The site examined here, on a ribosomal-protein-alanine acetyltransferase from Desulfobacca acetoxidans, poses a mixed chemical problem. Aromatic and aliphatic side chains lie close to charged ones, so a binder must cover greasy surface without burying charges that have no partner.

Target sequence: MRVNSCIRNNPETSNLIFSLATADDLDELVAIENQAFPFPWPCQHFIAELAKDYSRTLLAIRQNRQEREICGYIIFWLIFDEMHILNLAVKTGYRRQGIARALIHRAMQTASCNQVRIVWLEVRPSNQAALSLYHSLGFRCVARRKKYYSETGEDALIMSRALP

The starting binder is a 76-residue helical minibinder: MKTSFTTEDLRELFRRAREYVERVEASGDPGAVALARRYRDWLGEPPDADNLSPDEDRAKQIVERALSKAEEELDR

Backbone model:
């Protein structure tokens, strides 16, 4: 199989397995969420997403010998012909290894197989790393929502990308 | 972007969305029915327009886009 020269192999992601979360993963997800965000989702939010037929919680898992570890997750909706990214987290210690990019890419592959034509997300203007990542994946800013994040009063940038 | 959208406007928007979903399901096309079912499973009760949370604002925008697309398909 030939890899496009515009797509880099990241050695740190070569051992990743991607799978959908189950209820057995909840404790680990909550632990990652609590470390990743100042205003984390409570466990009940993860439980609610797992119960929705239109929602996906996709895990990036590193398996070394006998150990299985969740390195990150993406939570997204597939509604009609749209994909909406709701949450994306990478476990402390696994950041800057291309895991967030791999999660988004895998989620968009799932969306493309489900007749999705466009992907939406919201991001803080202050989150320059996420903005850079989304731009590199072909997302463009299309709107701005004033005072979207109630905890801080910060605006959100609304970004989208078309899928073929 | 939200502007002067009232709670009654939002209720009408969601009512139209339910009618659209029912029409698509009645069409019988397997691909369209599958997409409509996913939309229906998500589509809930309309919130109050005065205090839309981020998820509620996302829902409003999804409904608006779906109905706009439905109008384009009918004009074909």
């Amino acid at each position: 199989m030939r890899v496009n020269s515009c797509i880099r192999n990241n050695p740190e992601t070569s051992n990743l397995i991607f799978s959908l979360a189950t209820a057995d993963d909840l404790d680990e997800l909550v632990a990652i969420e609590n470390q990743a965000f100042p205003f984390p989702w409570p466990c009940q939010h993860f439980i609610a997403e797992l119960a929705k037929d239109y929602s996906r919680t996709l895990l990036a898992i590193r398996q070394n010998r006998q150990e299985r570890e969740i390195c990150g997750y993406i939570i997204f909706w597939l509604i009609f012909d749209e994909m909406h990214i709701l949450n994306l987290a990478v476990k402390t210690g696994y950041r800057r290894q291309g895991i967030a990019r791999a999660l988004i890419h895998r989620a968009m592959q799932t969306a493309s197989c489900n007749q999705v034509r466009i992907v939406w997300l919201e991001v803080r203007p202050s989150n320059q790393a996420a903005l850079s990542l989304y731009h590199s994946l072909g997302f463009r800013c299309v709107a701005r929502r004033k005072k979207y994040y109630s905890e801080t009063g910060e605006d959100a940038l609304i970004m989208s990308r078309a899928l073929p | 972007m939200k502007t002067s959208f009232t709670t009654e406007d939002l209720r009408e928007l969601f009512r139209r969305a339910r009618e659209y979903v029912e029409r698509v399901e009645a069409s019988g096309d397997p691909g369209a029915v599958a997409l409509a079912r996913r939309y229906r499973d998500w589509l809930g009760e309309p919130p109050d327009a005065d205090n839309l949370s981020p998820d509620e604002d996302r829902a409003k925008q999804i409904v608006e886009r779906a109905l706009s697309k439905a109008e384009e398909e009918l004009d074909r």

Nothing is measured in a lab; the structures and the effect of each change are all computed. Each round applies several swaps to the baseline, the best design so far, so individual contributions can only be inferred. Swaps always refer to the binder.

## Round 1

D57A, R58A and I62R are together predicted to diminish binding, and the baseline stays. In the starting binder, D57 forms a salt bridge with target R145, and I62 rests on target I79 and H84. Binder R58 lies against target W77, H84 and L86, pairs with E122 and hydrogen-bonds to Y148. The variant has no reliable pose, but alanine cannot supply arginine's reach or charge.

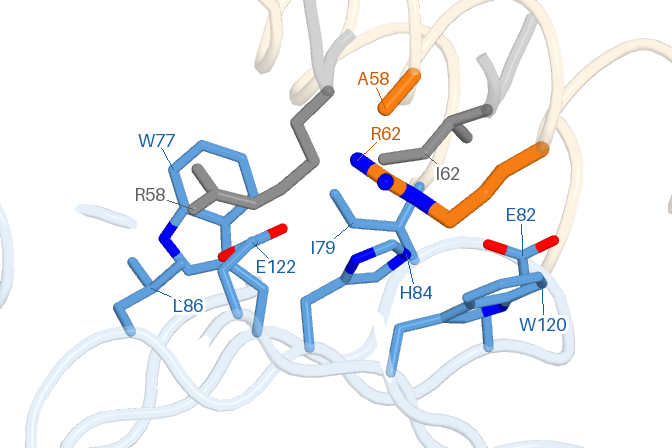
R58A and I62R overlaid on the earlier pose, with old side chains gray, new ones orange, and target residues including W77, H84 and E122 blue. Throughout, dashed lines are the polar contacts of just the one model drawn; the text counts only contacts that most of the models share.

## Round 2

P30E, W42F, D57L and Q61G score far above the start and become the baseline. Binder W42 touches target Y54 and I79; the smaller F42 also reaches W77 and F80, suggesting a better fit. Binder L57 trades the bridge to target R145 for packing on Y148, while E30 and G61 make no lasting contact. Elsewhere, binder R38 and D55 gain salt bridges to target D53 and K52 respectively.

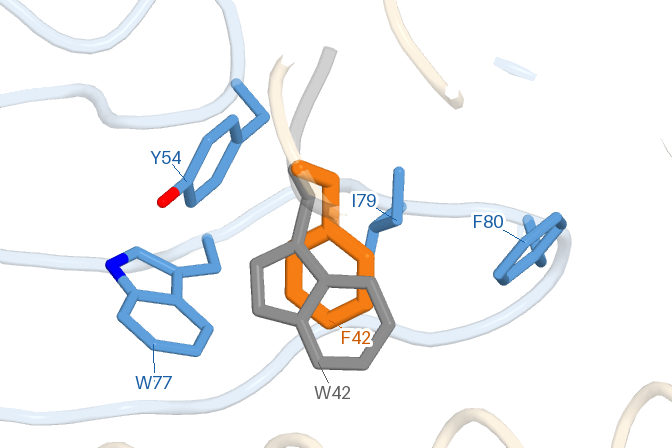
W42F beside target Y54, W77, I79 and F80.

## Round 3

With Y20W, R38H, D55S and I62V, predicted binding diminishes sharply, so the baseline holds. No pose can be trusted. The swaps enlarge a ring resting on target F80, remove the charges paired with target D53 and K52, and shorten binder I62, which nestles among target W77, I79, F80 and H84.

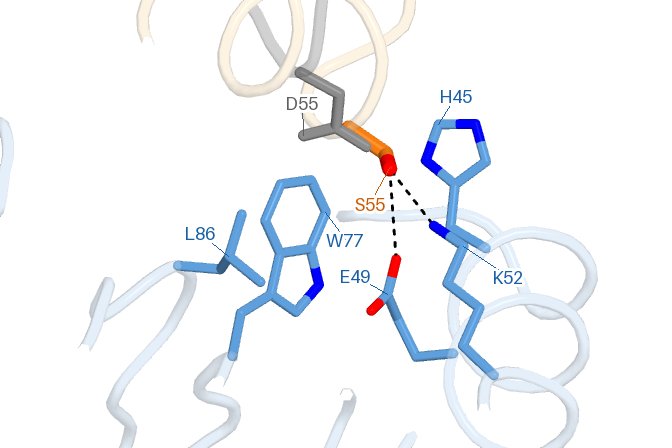
D55S near target E49, K52 and W77.

## Round 4

P54S, R65I and A66Y are expected to hurt badly and are dropped. In the baseline, binder P54 sits on target Y148, R65 pairs with target E82 while leaning on W120, and A66 touches target F80. Isoleucine cannot form that salt bridge, and tyrosine may crowd alanine's space, though the variant's placement is too uncertain to check.

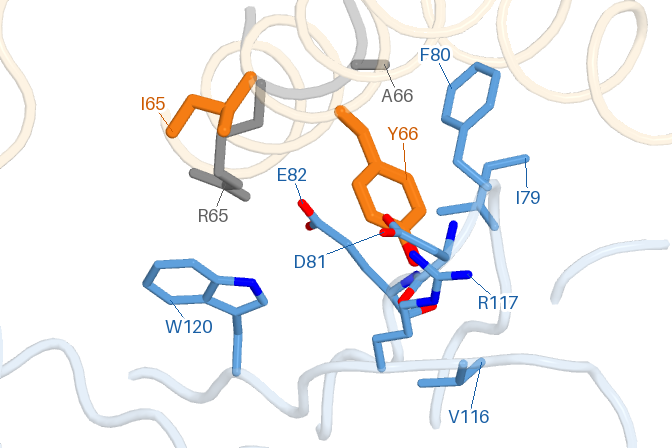
A66Y and R65I, overlaid on the earlier pose, near target F80, E82 and W120.

## Round 5

The combination F42K, R65W and K69H scores far below the baseline and is discarded. Lysine brings a charge to the largely hydrophobic patch around target I79. The other swaps remove the cations paired with target E82 and D81. Either cost is plausible, but no dependable pose emerges.

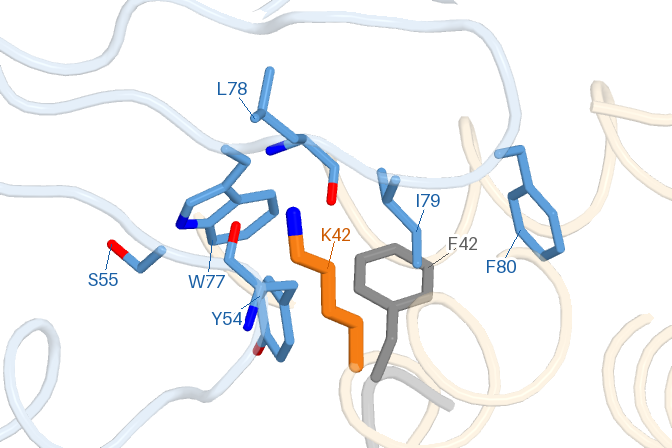
F42K, overlaid on the earlier pose, among target Y54, W77, I79 and F80.

## Round 6

E22A, R40E and A59L are predicted to boost binding, giving a new baseline. Binder positions 22 and 40 stay off the interface. Binder A59 makes no steady contact, whereas L59 reaches target W77, probably covering more of its ring. The binder's N-terminus also engages: M1 settles on target W120 and I158, and T3 makes a backbone hydrogen bond with target R145. Binder R38 loses its bridge to target D53, and Y20 leaves target F80.

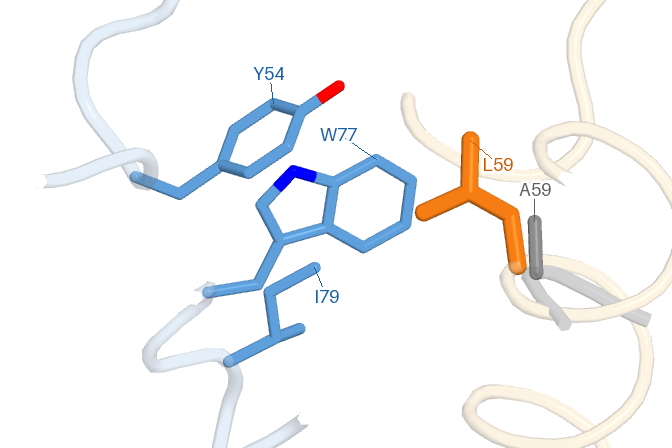
A59L beside target Y54, W77 and I79.

## Round 7

Swapping in M1K, P54M, L57I and K69L is expected to hurt greatly; none is kept. The complex is left undefined. Lysine puts a charge where methionine meets target W120 and I158, and the bridge to target D81 loses its cation. The packing on target Y148 and on R145, now binder L57's neighbour, may also suffer.

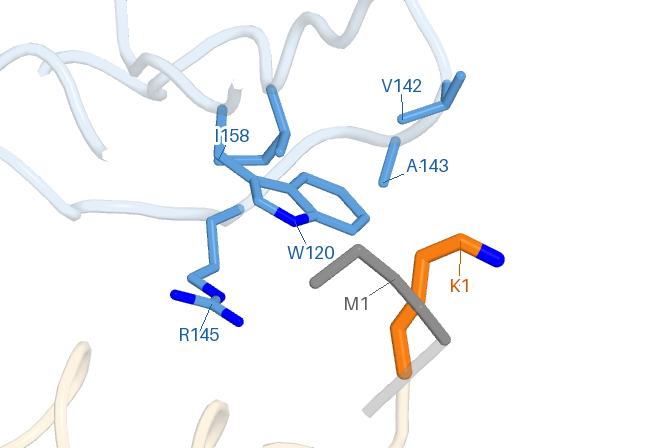
M1K near target W120, V142 and I158.

## Round 8

Y39L, R58E, L59A and A66M score well below the baseline, a large drop, and are set aside. Without a credible pose, charge reversal is a natural suspect, since binder E58 would face target E122. The set also gives up leucine's reach to target W77 and alters the packing of binder positions 39 and 66 on target F80.

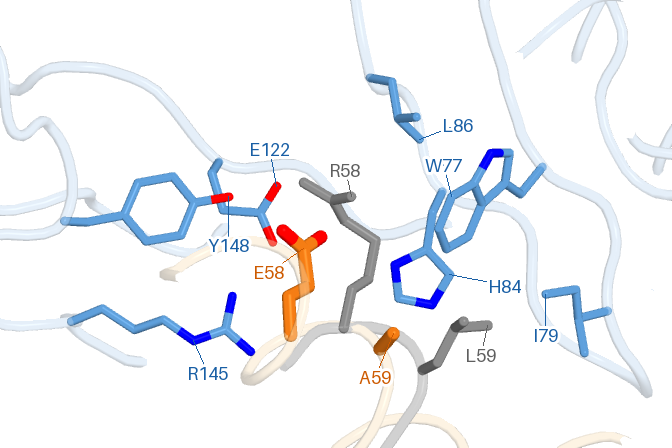
R58E and L59A, overlaid on the earlier pose, near target W77, H84 and E122.

## Round 9

M1V, Y39R, R58E and A66I are predicted to diminish binding steeply, leaving the baseline unchanged. Again the binder cannot be placed with confidence, and again an acid replaces the partner of target E122. However, losing binder Y39's ring against target F80, or changing the packing at binder positions 1 and 66, could contribute too.

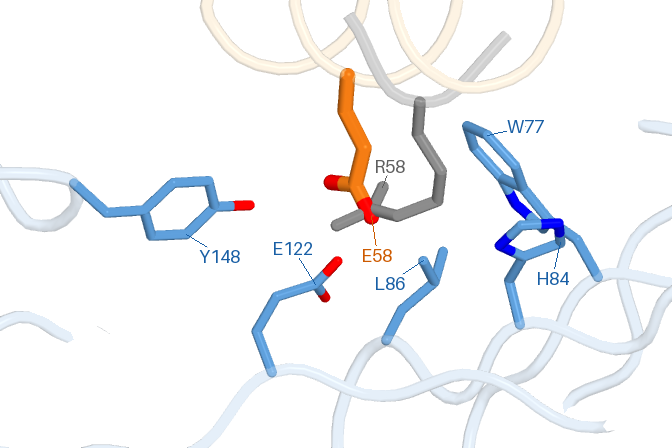
R58E near target W77, L86, E122 and Y148.

## Round 10

For M1Q, D55V, R65A and K69Q, the score falls far below the baseline, which stands. The set removes the binder charges that pair with target K52, E82 and D81, and offers target W120 and I158 a polar amide. No settled pose shows which loss matters most.

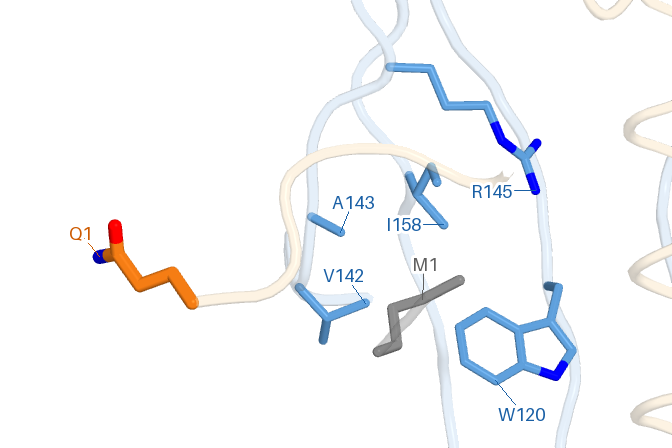
M1Q, overlaid on the earlier pose, near target W120, R145 and I158.

## Round 11

M1A, L35F, F42Y and L57Y are expected to hurt substantially and are not retained. Binder F35 still touches target F80, and Y57 adds a hydrogen bond to target R145. But binder A1 and T3 lose their holds, and Y42 makes no steady contact where phenylalanine met target Y54, I79 and F80. The lost packing seemingly outweighs the new bond.

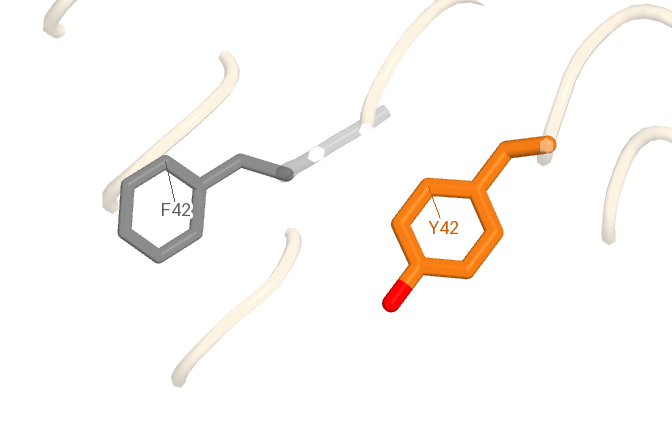
F42Y, with the old binder overlaid on the new pose and no target residue close enough to draw.

## Round 12

L35K, D55L, L57K and A66H score below the baseline, so it remains. Binder L55 gives up the bridge to target K52 but packs against W41, W77 and L86, and binder H66 hydrogen-bonds to target E82. Neither new lysine holds a contact, where the leucines touched target F80 and R145, and the binder's N-terminus lets go. These losses may mask local gains.

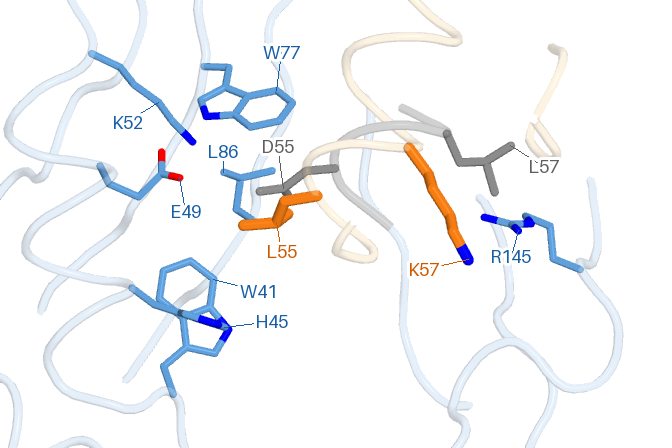
D55L and L57K near target W41, K52, W77 and R145.

## Round 13

Predicted binding diminishes with R38K, F42Y and R58S, and the baseline is kept. Binder K38 and Y42 preserve their predecessors' contacts, so tyrosine can fit here. Binder S58 hydrogen-bonds to target E122 but no longer contacts W77, H84, L86 or Y148, making the missing arginine the likeliest cause. The bridge from binder D55 to target K52 also disappears.

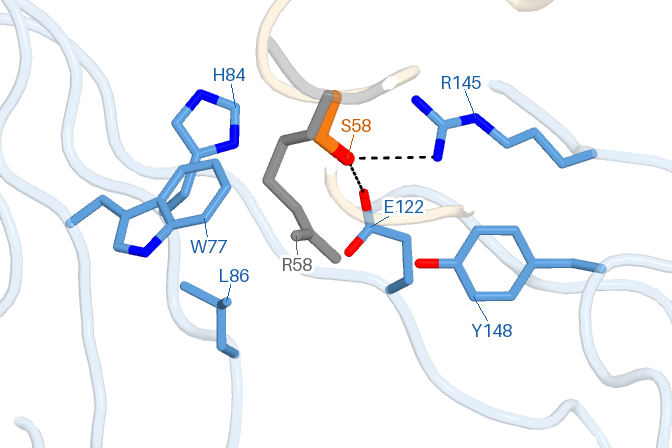
R58S near target W77, H84, E122 and Y148.

## Round 14

L35I, P54A, R65N and K69E are expected to hurt severely and go no further. Asparagine cannot replace the salt bridge to target E82, and binder E69 would confront target D81 with a like charge. Packing on target F80 and Y148 may change too, but the pose is unresolved.

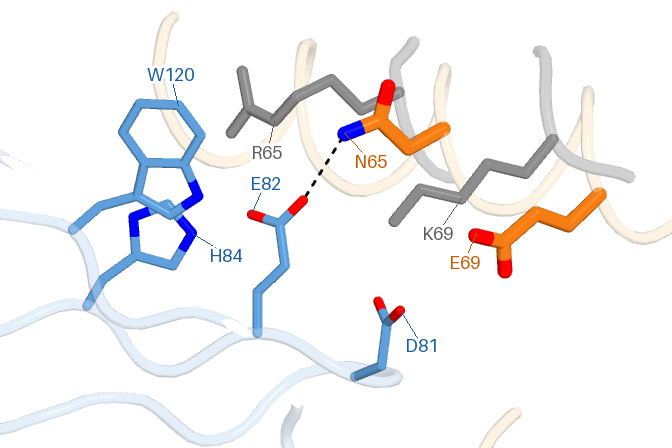
R65N and K69E near target D81, E82 and W120.

## Round 15

The set P54I, L57Y, R58F and I62Y scores far below the baseline and is not adopted. No convincing pose is found. Phenylalanine might suit target W77 but cannot pair with E122, and tyrosine may be too bulky for binder I62's place among target I79, F80 and H84.

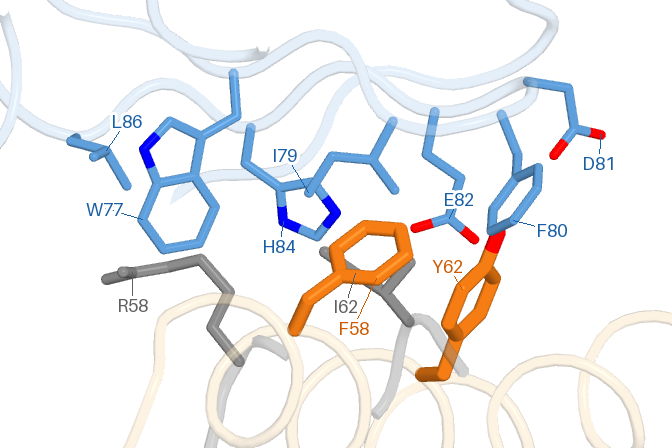
R58F and I62Y among target W77, I79, F80 and H84.

## Round 16

F42W, D55F, L59F and I62V are predicted to diminish binding greatly, and the baseline persists. Larger rings around target W77 and I79 may overcrowd the surface, while the bridge to target K52 is forfeited and binder position 62 shrinks. With no firm pose, this remains conjecture.

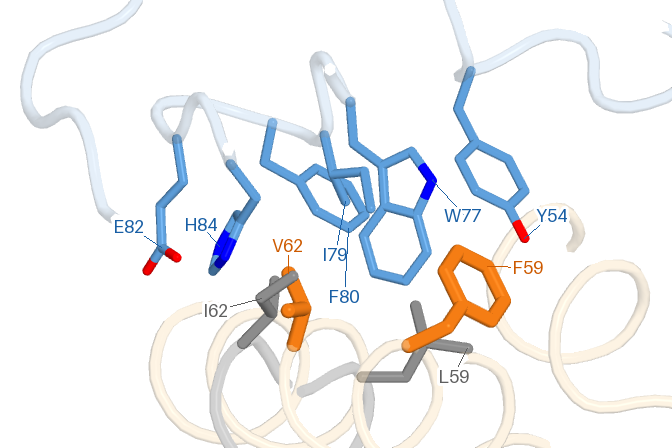
I62V and L59F near target Y54, W77, I79 and H84.

## Round 17

F42Y, L59I, I62V and K69L score far below the baseline and are left behind. Binder I59 still meets target W77, but Y42 and V62 both lose target F80, and L69 only grazes it, with no bridge to D81. The binder's N-terminus detaches as well. Even conservative swaps, it seems, can add up to a large cost.

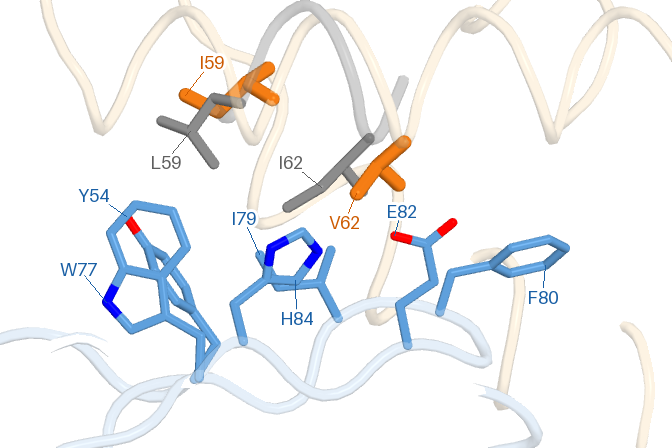
I62V and L59I near target W77, I79, F80 and H84.

## What the target asks for

The best design comes from round 6 and scores far above the start. It carries P30E, W42F, D57L and Q61G, plus E22A, R40E and A59L.

Final sequence: MKTSFTTEDLRELFRRAREYVARVEASGDEGAVALARRYEDFLGEPPDADNLSPDELRLKGIVERALSKAEEELDR

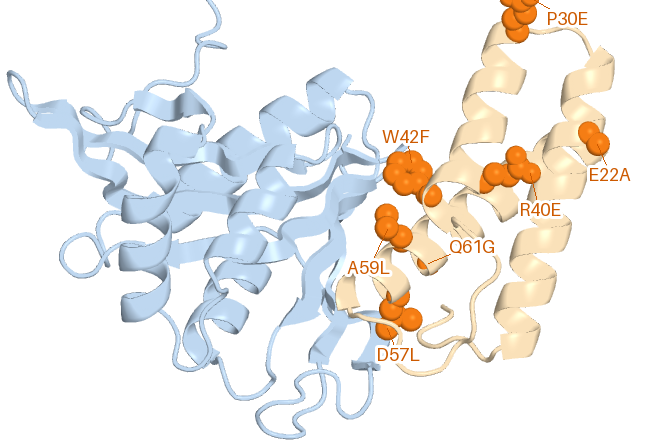
The final complex, with the target pale blue, the binder pale orange, and side chains that differ from the start as orange spheres.

The predictions favor closely fitted hydrophobic cover over target Y54, W77, I79 and F80, supplied by binder F42, L59 and I62, with L35, Y39 and a small A66 around target F80. Binder P54 on target Y148, L57 on target R145, and M1 on target W120 and I158 extend that cover.

They also favor arginine at binder position 58, long enough to lie along target W77 and charged to meet E122. Binder R65 and K69 answer target E82 and D81, and binder D55 pairs with target K52.

Although no swap is tested alone, the predictions argue against shortening or neutralizing those cations, placing acids opposite target acids, putting lysine on hydrophobic patches, and crowding the interface with larger rings.